Designing a minibinder against a clostridial dUTPase

The surface that the binder covers on this dUTPase from Clostridia is mostly helical, with a loop along one side. It is rich in aspartate and glutamate, mixed with polar residues and a few hydrophobic ones. The binder is an 80-residue miniprotein that lays its second and third helices against this surface.

Target sequence: MNLQNFFKVQDEANKLLVMDKTLNDYKLTARKLLSLHVKLSDLANETKCFRYWEEEDNSPSKDAIMTKYIDCLSHILTIGLDKNYSDLKEVDLNPNDDCLSDQFLNLFIDLNDIIISPSKDHYQTLFEDFMSLGISLGYSESIIDDKYHSKMHSFISSK

Starting binder sequence: DVDDDSSNDEFLKKLAAELLEEAAEKIKENNNILDSLKERFERLKKRTDNGEDPEVLVKEYLRLLPRLDYSIYRSRLKNQ

Modelled complex:
Amino acid sequence: MNLQNFFKVQDEANKLLVMDKTLNDYKLTARKLLSLHVKLSDLANETKCFRYWEEEDNSPSKDAIMTKYIDCLSHILTIGLDKNYSDLKEVDLNPNDDCLSDQFLNLFIDLNDIIISPSKDHYQTLFEDFMSLGISLGYSESIIDDKYHSKMHSFISSK
Amino acid sequence: DVDDDSSNDEFLKKLAAELLEEAAEKIKENNNILDSLKERFERLKKRTDNGEDPEVLVKEYLRLLPRLDYSIYRSRLKNQ
């Protein structure tokens, strides 16, 4: 999967955000990391994969899951731009046979690795495990590409 | 012992090599390690072979090994 166009489009979109000018660089980075944590939790919530109990009639919404998946991708790309990892050219697309709940637990561990020990290797691991989650959700590379760029071009055109 | 940096480097190079061998053995003996972690090991091995700062390498291996252990642990739980 080639990442350069994803980083370029995300950088353009991020320049259109109205930033909180009171945040120093440390706090801005902390907000971007926390935002990704929140977005991963939102996605897990949409899949319902965390339920160890039965609930009536709340089937996951496939459209809501895709929307939250693309939101997470935007935040992962934003972390890469913030940390100067955007020279990462490609990542491998590896199937992951773990259940969704195990994959989410692993993604939170991957994110914590970046928080406590920032490195490009840890970022690449997070990105690849996130793409593996996409495969488990039934997404091809082409579907992710189409949905991401459609969303970002709509956002950029609306400014 | 103000100029003893070269002896510390040799110790850290030896330690990085030992940690590399430990990680390699875990990957070899366990078929269910996540592919992303195997790729992370291969990148780290290349950095080691290229003579990167041994203090950085030791820290990276010490971060990788618990991730391998967790992957092995989860694999054993699934097979129960």

Nothing here is measured in a laboratory: the structures are predictions, and each effect is judged from the computed interface. Each step mutates the working design, the best so far, and is compared with it.

Step 1 is R40L, in helix 2 of the binder. R40 forms a salt bridge with target D113, and both hydrogen-bonds to and lies against target H122. Predicted affinity falls steeply, and the variant has no reliable placement on the target. Leucine offers neither charge nor hydrogen-bond donors, which probably explains the loss. R40 stays.

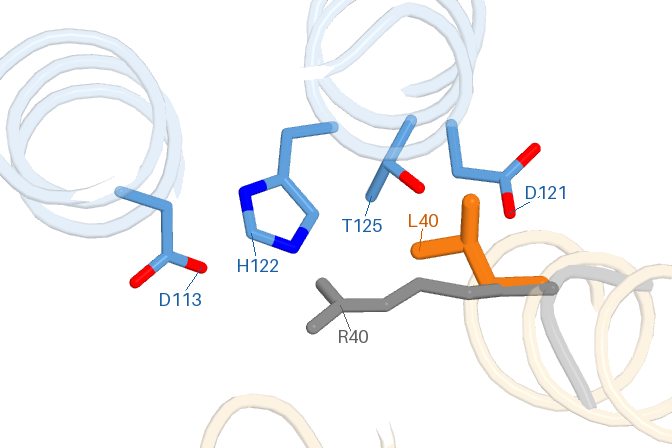
R40L, overlaid on the earlier pose, near target D113, D121, H122 and T125, with the old side chain gray, the new one orange and target residues blue. Dashes in these pictures mark polar contacts in a single prediction; the text follows the consensus of the predictions, so the two can differ.

Step 2 is R47H, further along helix 2, where the arginine pairs with target D121. Predicted affinity holds about level. The histidine hydrogen-bonds to D121, while binder R40 loses its packing against H122. A hydrogen bond seems an adequate substitute for this salt bridge, but with no gain, R47 is kept.

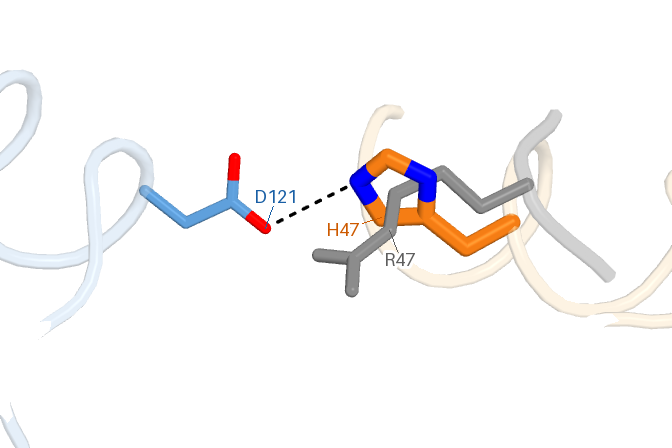
R47H beside target D121.

Step 3 combines L34E and Y70F. Binder L34, in a loop, only grazes target N96, D98 and N106, and Y70 in helix 3 rests on target I109. Predicted affinity falls, and the bound arrangement becomes uncertain. A new carboxylate near D98 could be repelled, or the tyrosine hydroxyl could matter, but the pair cannot be separated. Neither is kept.

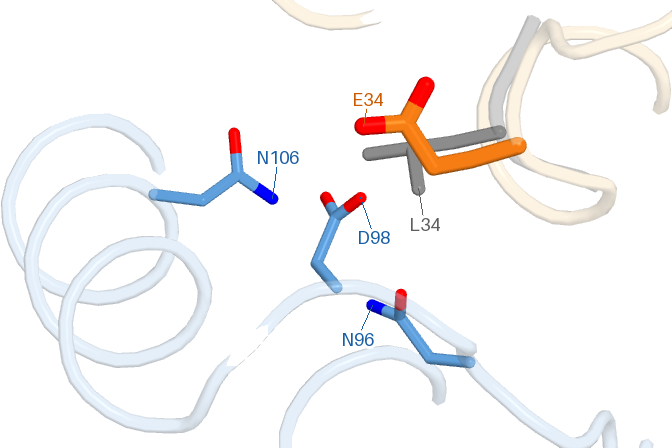
L34E near target N96, D98 and N106.

Step 4 tests R67I in helix 3. R67 bridges to target D110 and D113, hydrogen-bonds to N106 and lies against I109. The result is a large fall in predicted affinity, with no dependable model of the complex. Isoleucine might suit I109, but it cannot replace the polar interactions, which are likely the more important part. R67 stays.

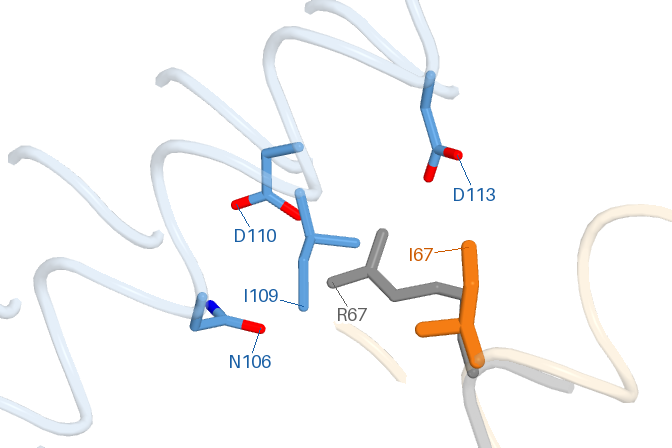
R67I, overlaid on the earlier pose, with target N106, I109, D110 and D113.

Step 5 pairs E39W with R47A. Binder E39 hydrogen-bonds to target N94 and presses against D92, with its negative charge close to both D92 and E128. R47 pairs with D121. Predicted affinity falls sharply, and the binder's position is left unresolved. Tryptophan may be too bulky for this polar spot, and alanine gives D121 no partner, so either could be responsible. Both are dropped.

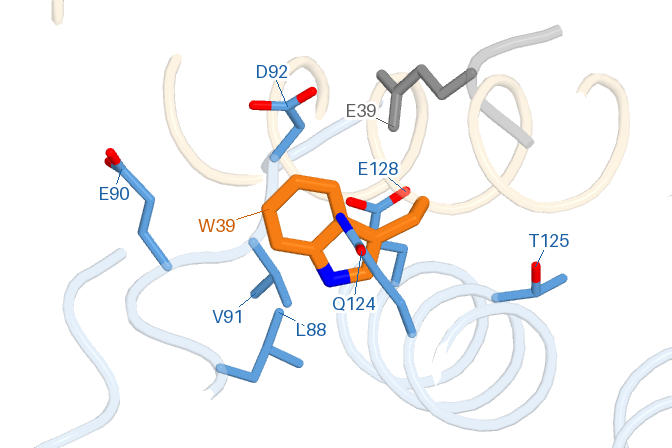
E39W, overlaid on the earlier pose, among target residues including D92, Q124, T125 and E128.

Step 6 makes R40L and R43K together. R40 engages target D113 and H122, while R43 binds both the side chain and backbone of D121 and also contacts Q124. Again predicted affinity falls a long way, and no trustworthy complex emerges. R40L alone does this in step 1, so we learn little about lysine at 43. Both arginines remain.

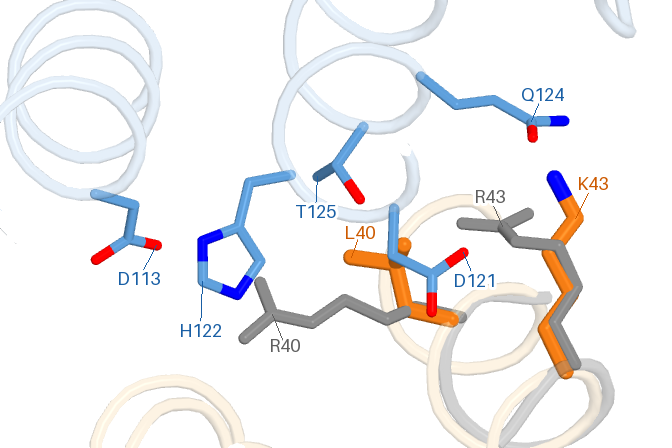
R40L and R43K, overlaid on the earlier pose, with target D113, D121, H122, Q124 and T125.

Step 7 is R40K, at the same arginine that contacts target D113 and H122. Predicted affinity falls, and the binding geometry is in doubt. Lysine preserves the charge, so charge alone appears insufficient. The flat guanidinium group of arginine, with its several donors, is probably better able to serve both partners. The mutation is set aside.

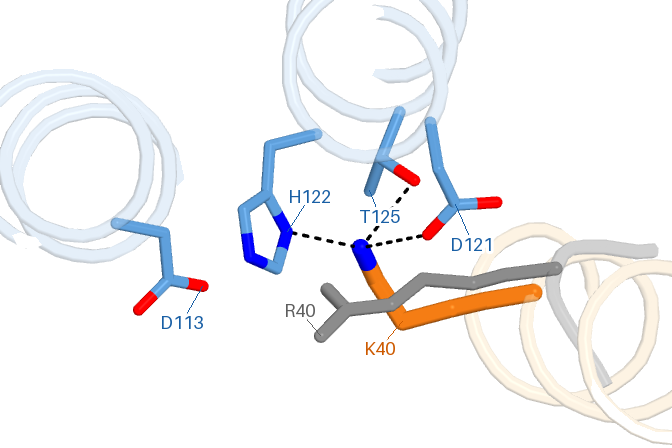
R40K near target D113, D121, H122 and T125.

Step 8 is E60D in helix 3, where the glutamate hydrogen-bonds to target H122. Predicted affinity rises. The shorter aspartate only brushes S117 and H122. Meanwhile binder R40 gains packing on T125, and R43 settles against D121 and trades its hydrogen bond to Q124 for one to T125. Drawing the acid back may let these arginines seat better. E60D enters the working design.

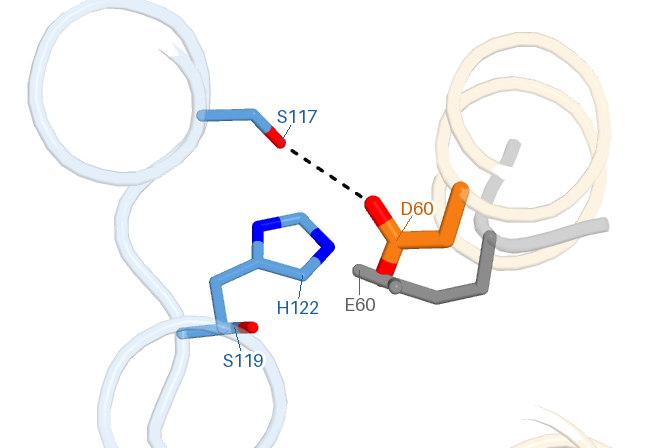
E60D near target S117, S119 and H122.

Step 9 joins L34H to R40S. L34 lies just within reach of target N96, D98, N106 and D129, and R40 now contacts T125 as well as D113 and H122. Predicted affinity falls heavily, leaving no credible docked structure. The short, neutral serine is the likelier cause, given the earlier results at 40, although the histidine may contribute. Neither is carried forward.

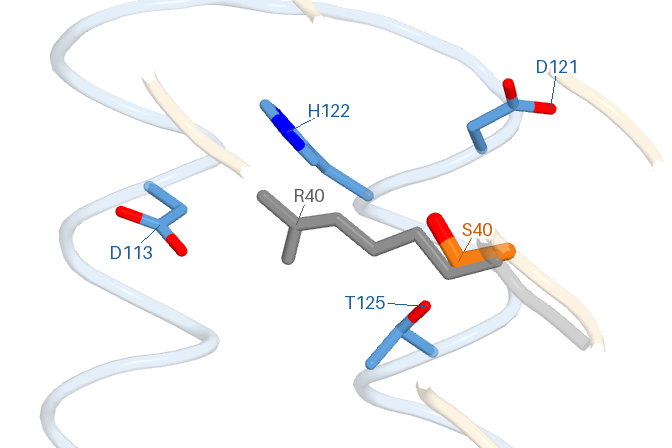
R40S with target D113, D121, H122 and T125.

Step 10 introduces E39N and Y70R. E39 still sits near the like charges of target D92 and E128, and Y70 by now makes only glancing contact with L105. For this pair, predicted affinity rises. N39 hydrogen-bonds to D92 and E128, and R70 lies against I109. Elsewhere, binder R43 gains a salt bridge to E128, and K78 gains one to D97. Swapping a repelled acid for a donor and adding positive charge both suit an acidic surface, though their shares of the gain are unknown. Both join the working design.

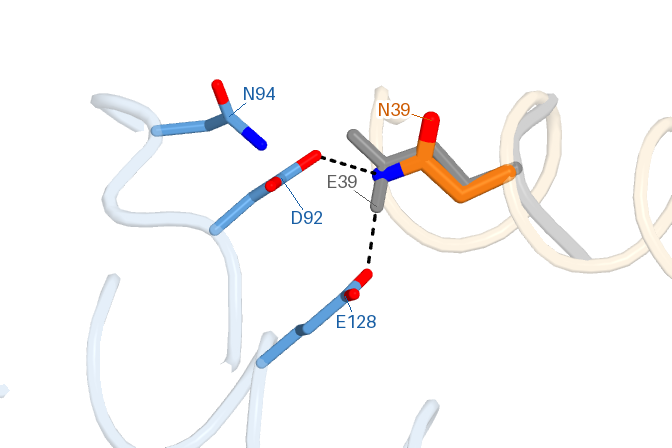
E39N with target D92, N94 and E128.

Step 11 is D35P, at the start of helix 2, where the aspartate rests against target N94. Predicted affinity rises. Proline rests on the same residue, so the contacts do not explain the gain. It may stiffen the beginning of the helix, and it removes a negative charge near the target's acidic loop. D35P is kept.

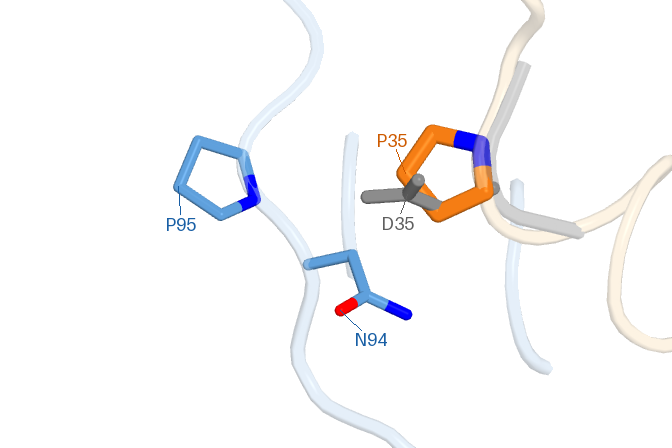
D35P beside target N94 and P95.

Step 12 combines R40L with N50D. R40 bridges to target D113 and lies against H122 and T125, whereas binder N50 has no lasting contact with the target. Predicted affinity falls. This time the complex can be modelled: L40 leans on D121 and H122, D50 stays clear of the target, and binder L34 and K78 pick up packing on N96 and D97, respectively. The missing salt bridge to D113 is the likely cost. Both mutations are discarded.

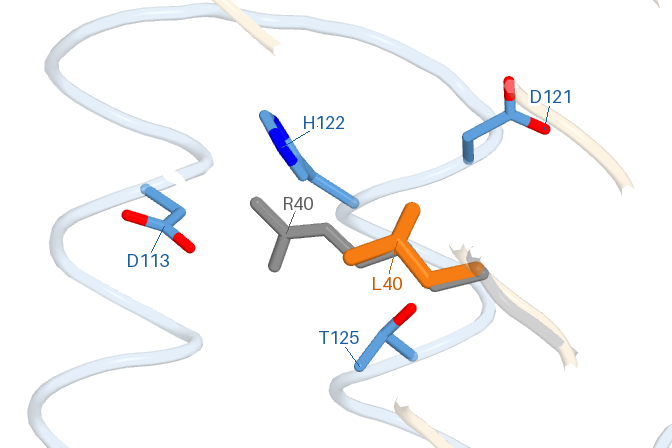
R40L near target D113, D121, H122 and T125.

Step 13 makes N39V and R70M. N39 hydrogen-bonds to target D92 and E128, and R70 rests on I109. The fall in predicted affinity is large. Valine scarcely reaches the acids, and methionine has no stable contact. Binder R43 loses its hydrogen bond to the D121 backbone, although R74 gains one to N106. Polar side chains seem to serve better at one or both positions, and N39 and R70 stay.

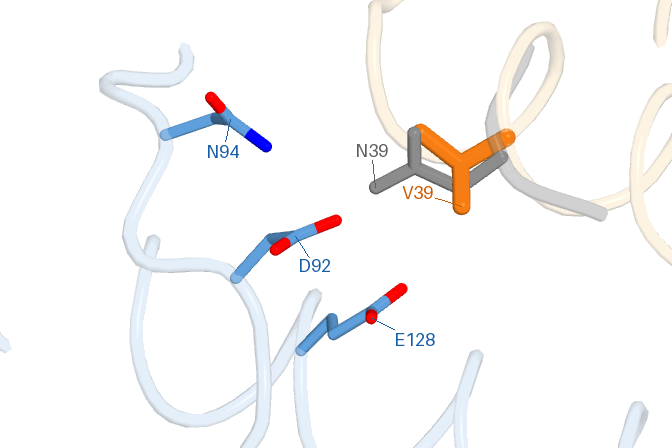
N39V with target D92, N94 and E128.

Step 14 is R40L alone, replacing the arginine that contacts target D113, H122 and T125. Predicted affinity falls, with leucine again against D121 and H122. R40L is therefore enough to cause a loss without N50D, and nonpolar packing apparently cannot make up for the salt bridge. R40 is retained.

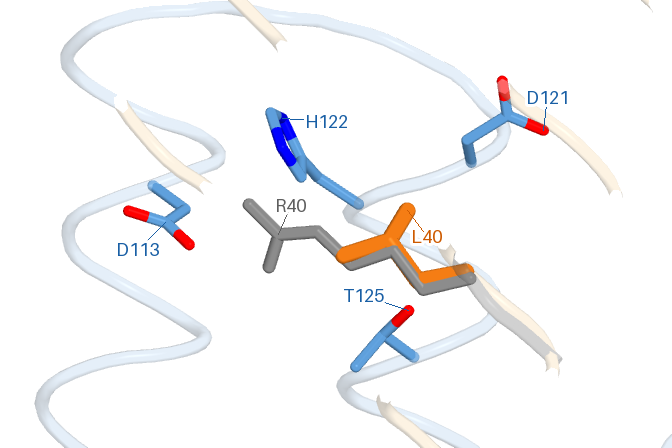
R40L among target D113, D121, H122 and T125.

Step 15 pairs Y73E with R74I in helix 3. Y73 makes no persistent contact, while R74 forms salt bridges with target D98 and D102 and lies against D102. Predicted affinity rises. E73 stays off the target, I74 only skims the two aspartates, and binder K78 loses its packing on D98. The contacts do not account for this gain, and neither mutation can be credited alone. Still, the salt bridges of R74 are dispensable in this combination. Both are adopted.

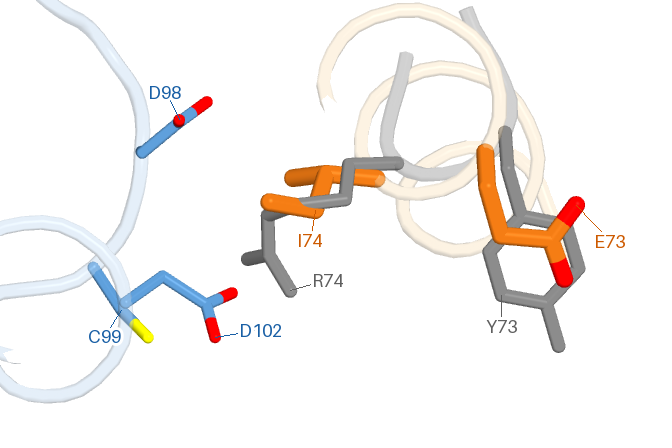
R74I and Y73E near target D98, C99 and D102.

Step 16 is L62A, at a helix 3 residue with no regular target contact. Predicted affinity is essentially unchanged. Alanine makes no contact either, as fits a position outside the interface. L62 stays.

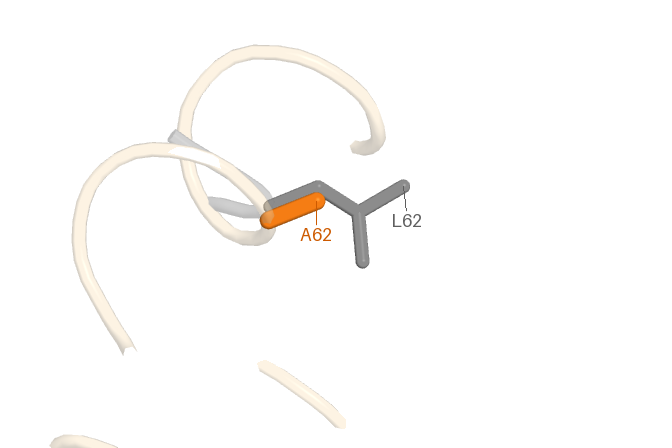
L62A, with no target residue close enough to be drawn.

Step 17 tries R40L in the updated working design, where R40 bridges to target D113, hydrogen-bonds to H122 and lies against H122 and T125. Predicted affinity falls. Leucine rests on D121 and H122, while binder D60 gains a hydrogen bond to S117, and R70 binds the side chain and backbone of D102. These additions apparently do not replace the arginine's polar contacts, and R40 stays.

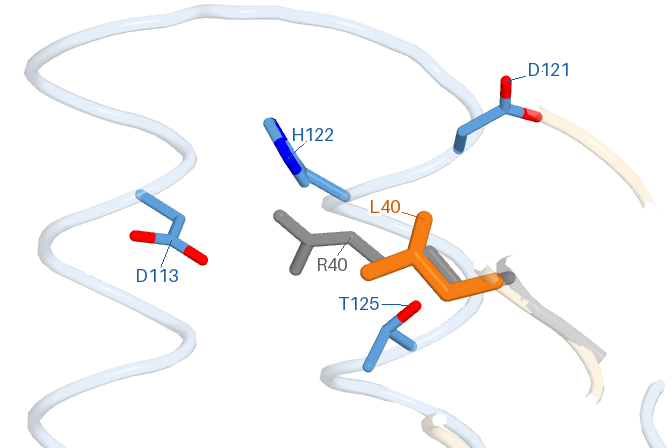
R40L shown with target D113, D121, H122 and T125.

The best design overall is the one from step 15, carrying D35P, E39N, E60D, Y70R, Y73E and R74I. Its predicted affinity is far above that of the start, and its interface is modelled with confidence.

Final binder sequence: DVDDDSSNDEFLKKLAAELLEEAAEKIKENNNILPSLKNRFERLKKRTDNGEDPEVLVKDYLRLLPRLDRSIEISRLKNQ

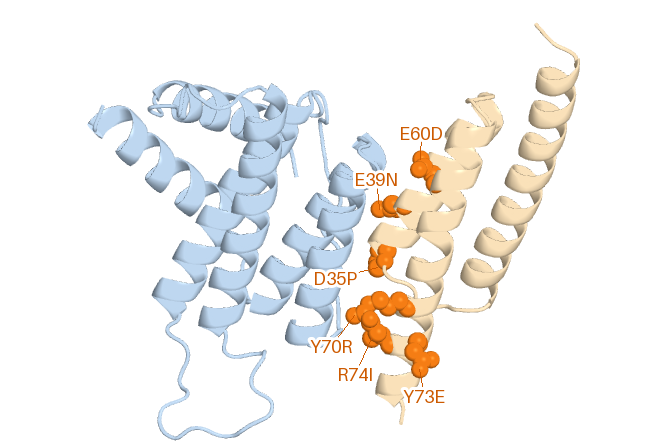
The final complex, with the target pale blue, the binder pale orange and the side chains that differ from the start as orange spheres.

For this target, the predictions favor arginines that combine salt bridges with hydrogen bonds and packing. Binder R40 serves target D113, H122 and T125, and R67 serves N106, I109, D110 and D113. R43 is similarly engaged with D121, Q124, T125 and E128, though it is never tested alone. Position 47 accepts arginine or histidine opposite D121. Around this core, S36 hydrogen-bonds to D129, R63 rests on I116 and S117, and K78 pairs with D98.

The predictions also favor proline at 35, aspartate over glutamate at 60 and, as a pair, a neutral donor at 39 facing D92 and E128 with arginine at 70 over I109. They argue against leucine or even lysine at 40, isoleucine at 67, and making 39 and 70 hydrophobic together. Acids pointed at the target's own acids are probably best avoided. Yet positive charge is not needed everywhere, since isoleucine at 74 with glutamate at 73 is predicted to do better than the pair it replaces.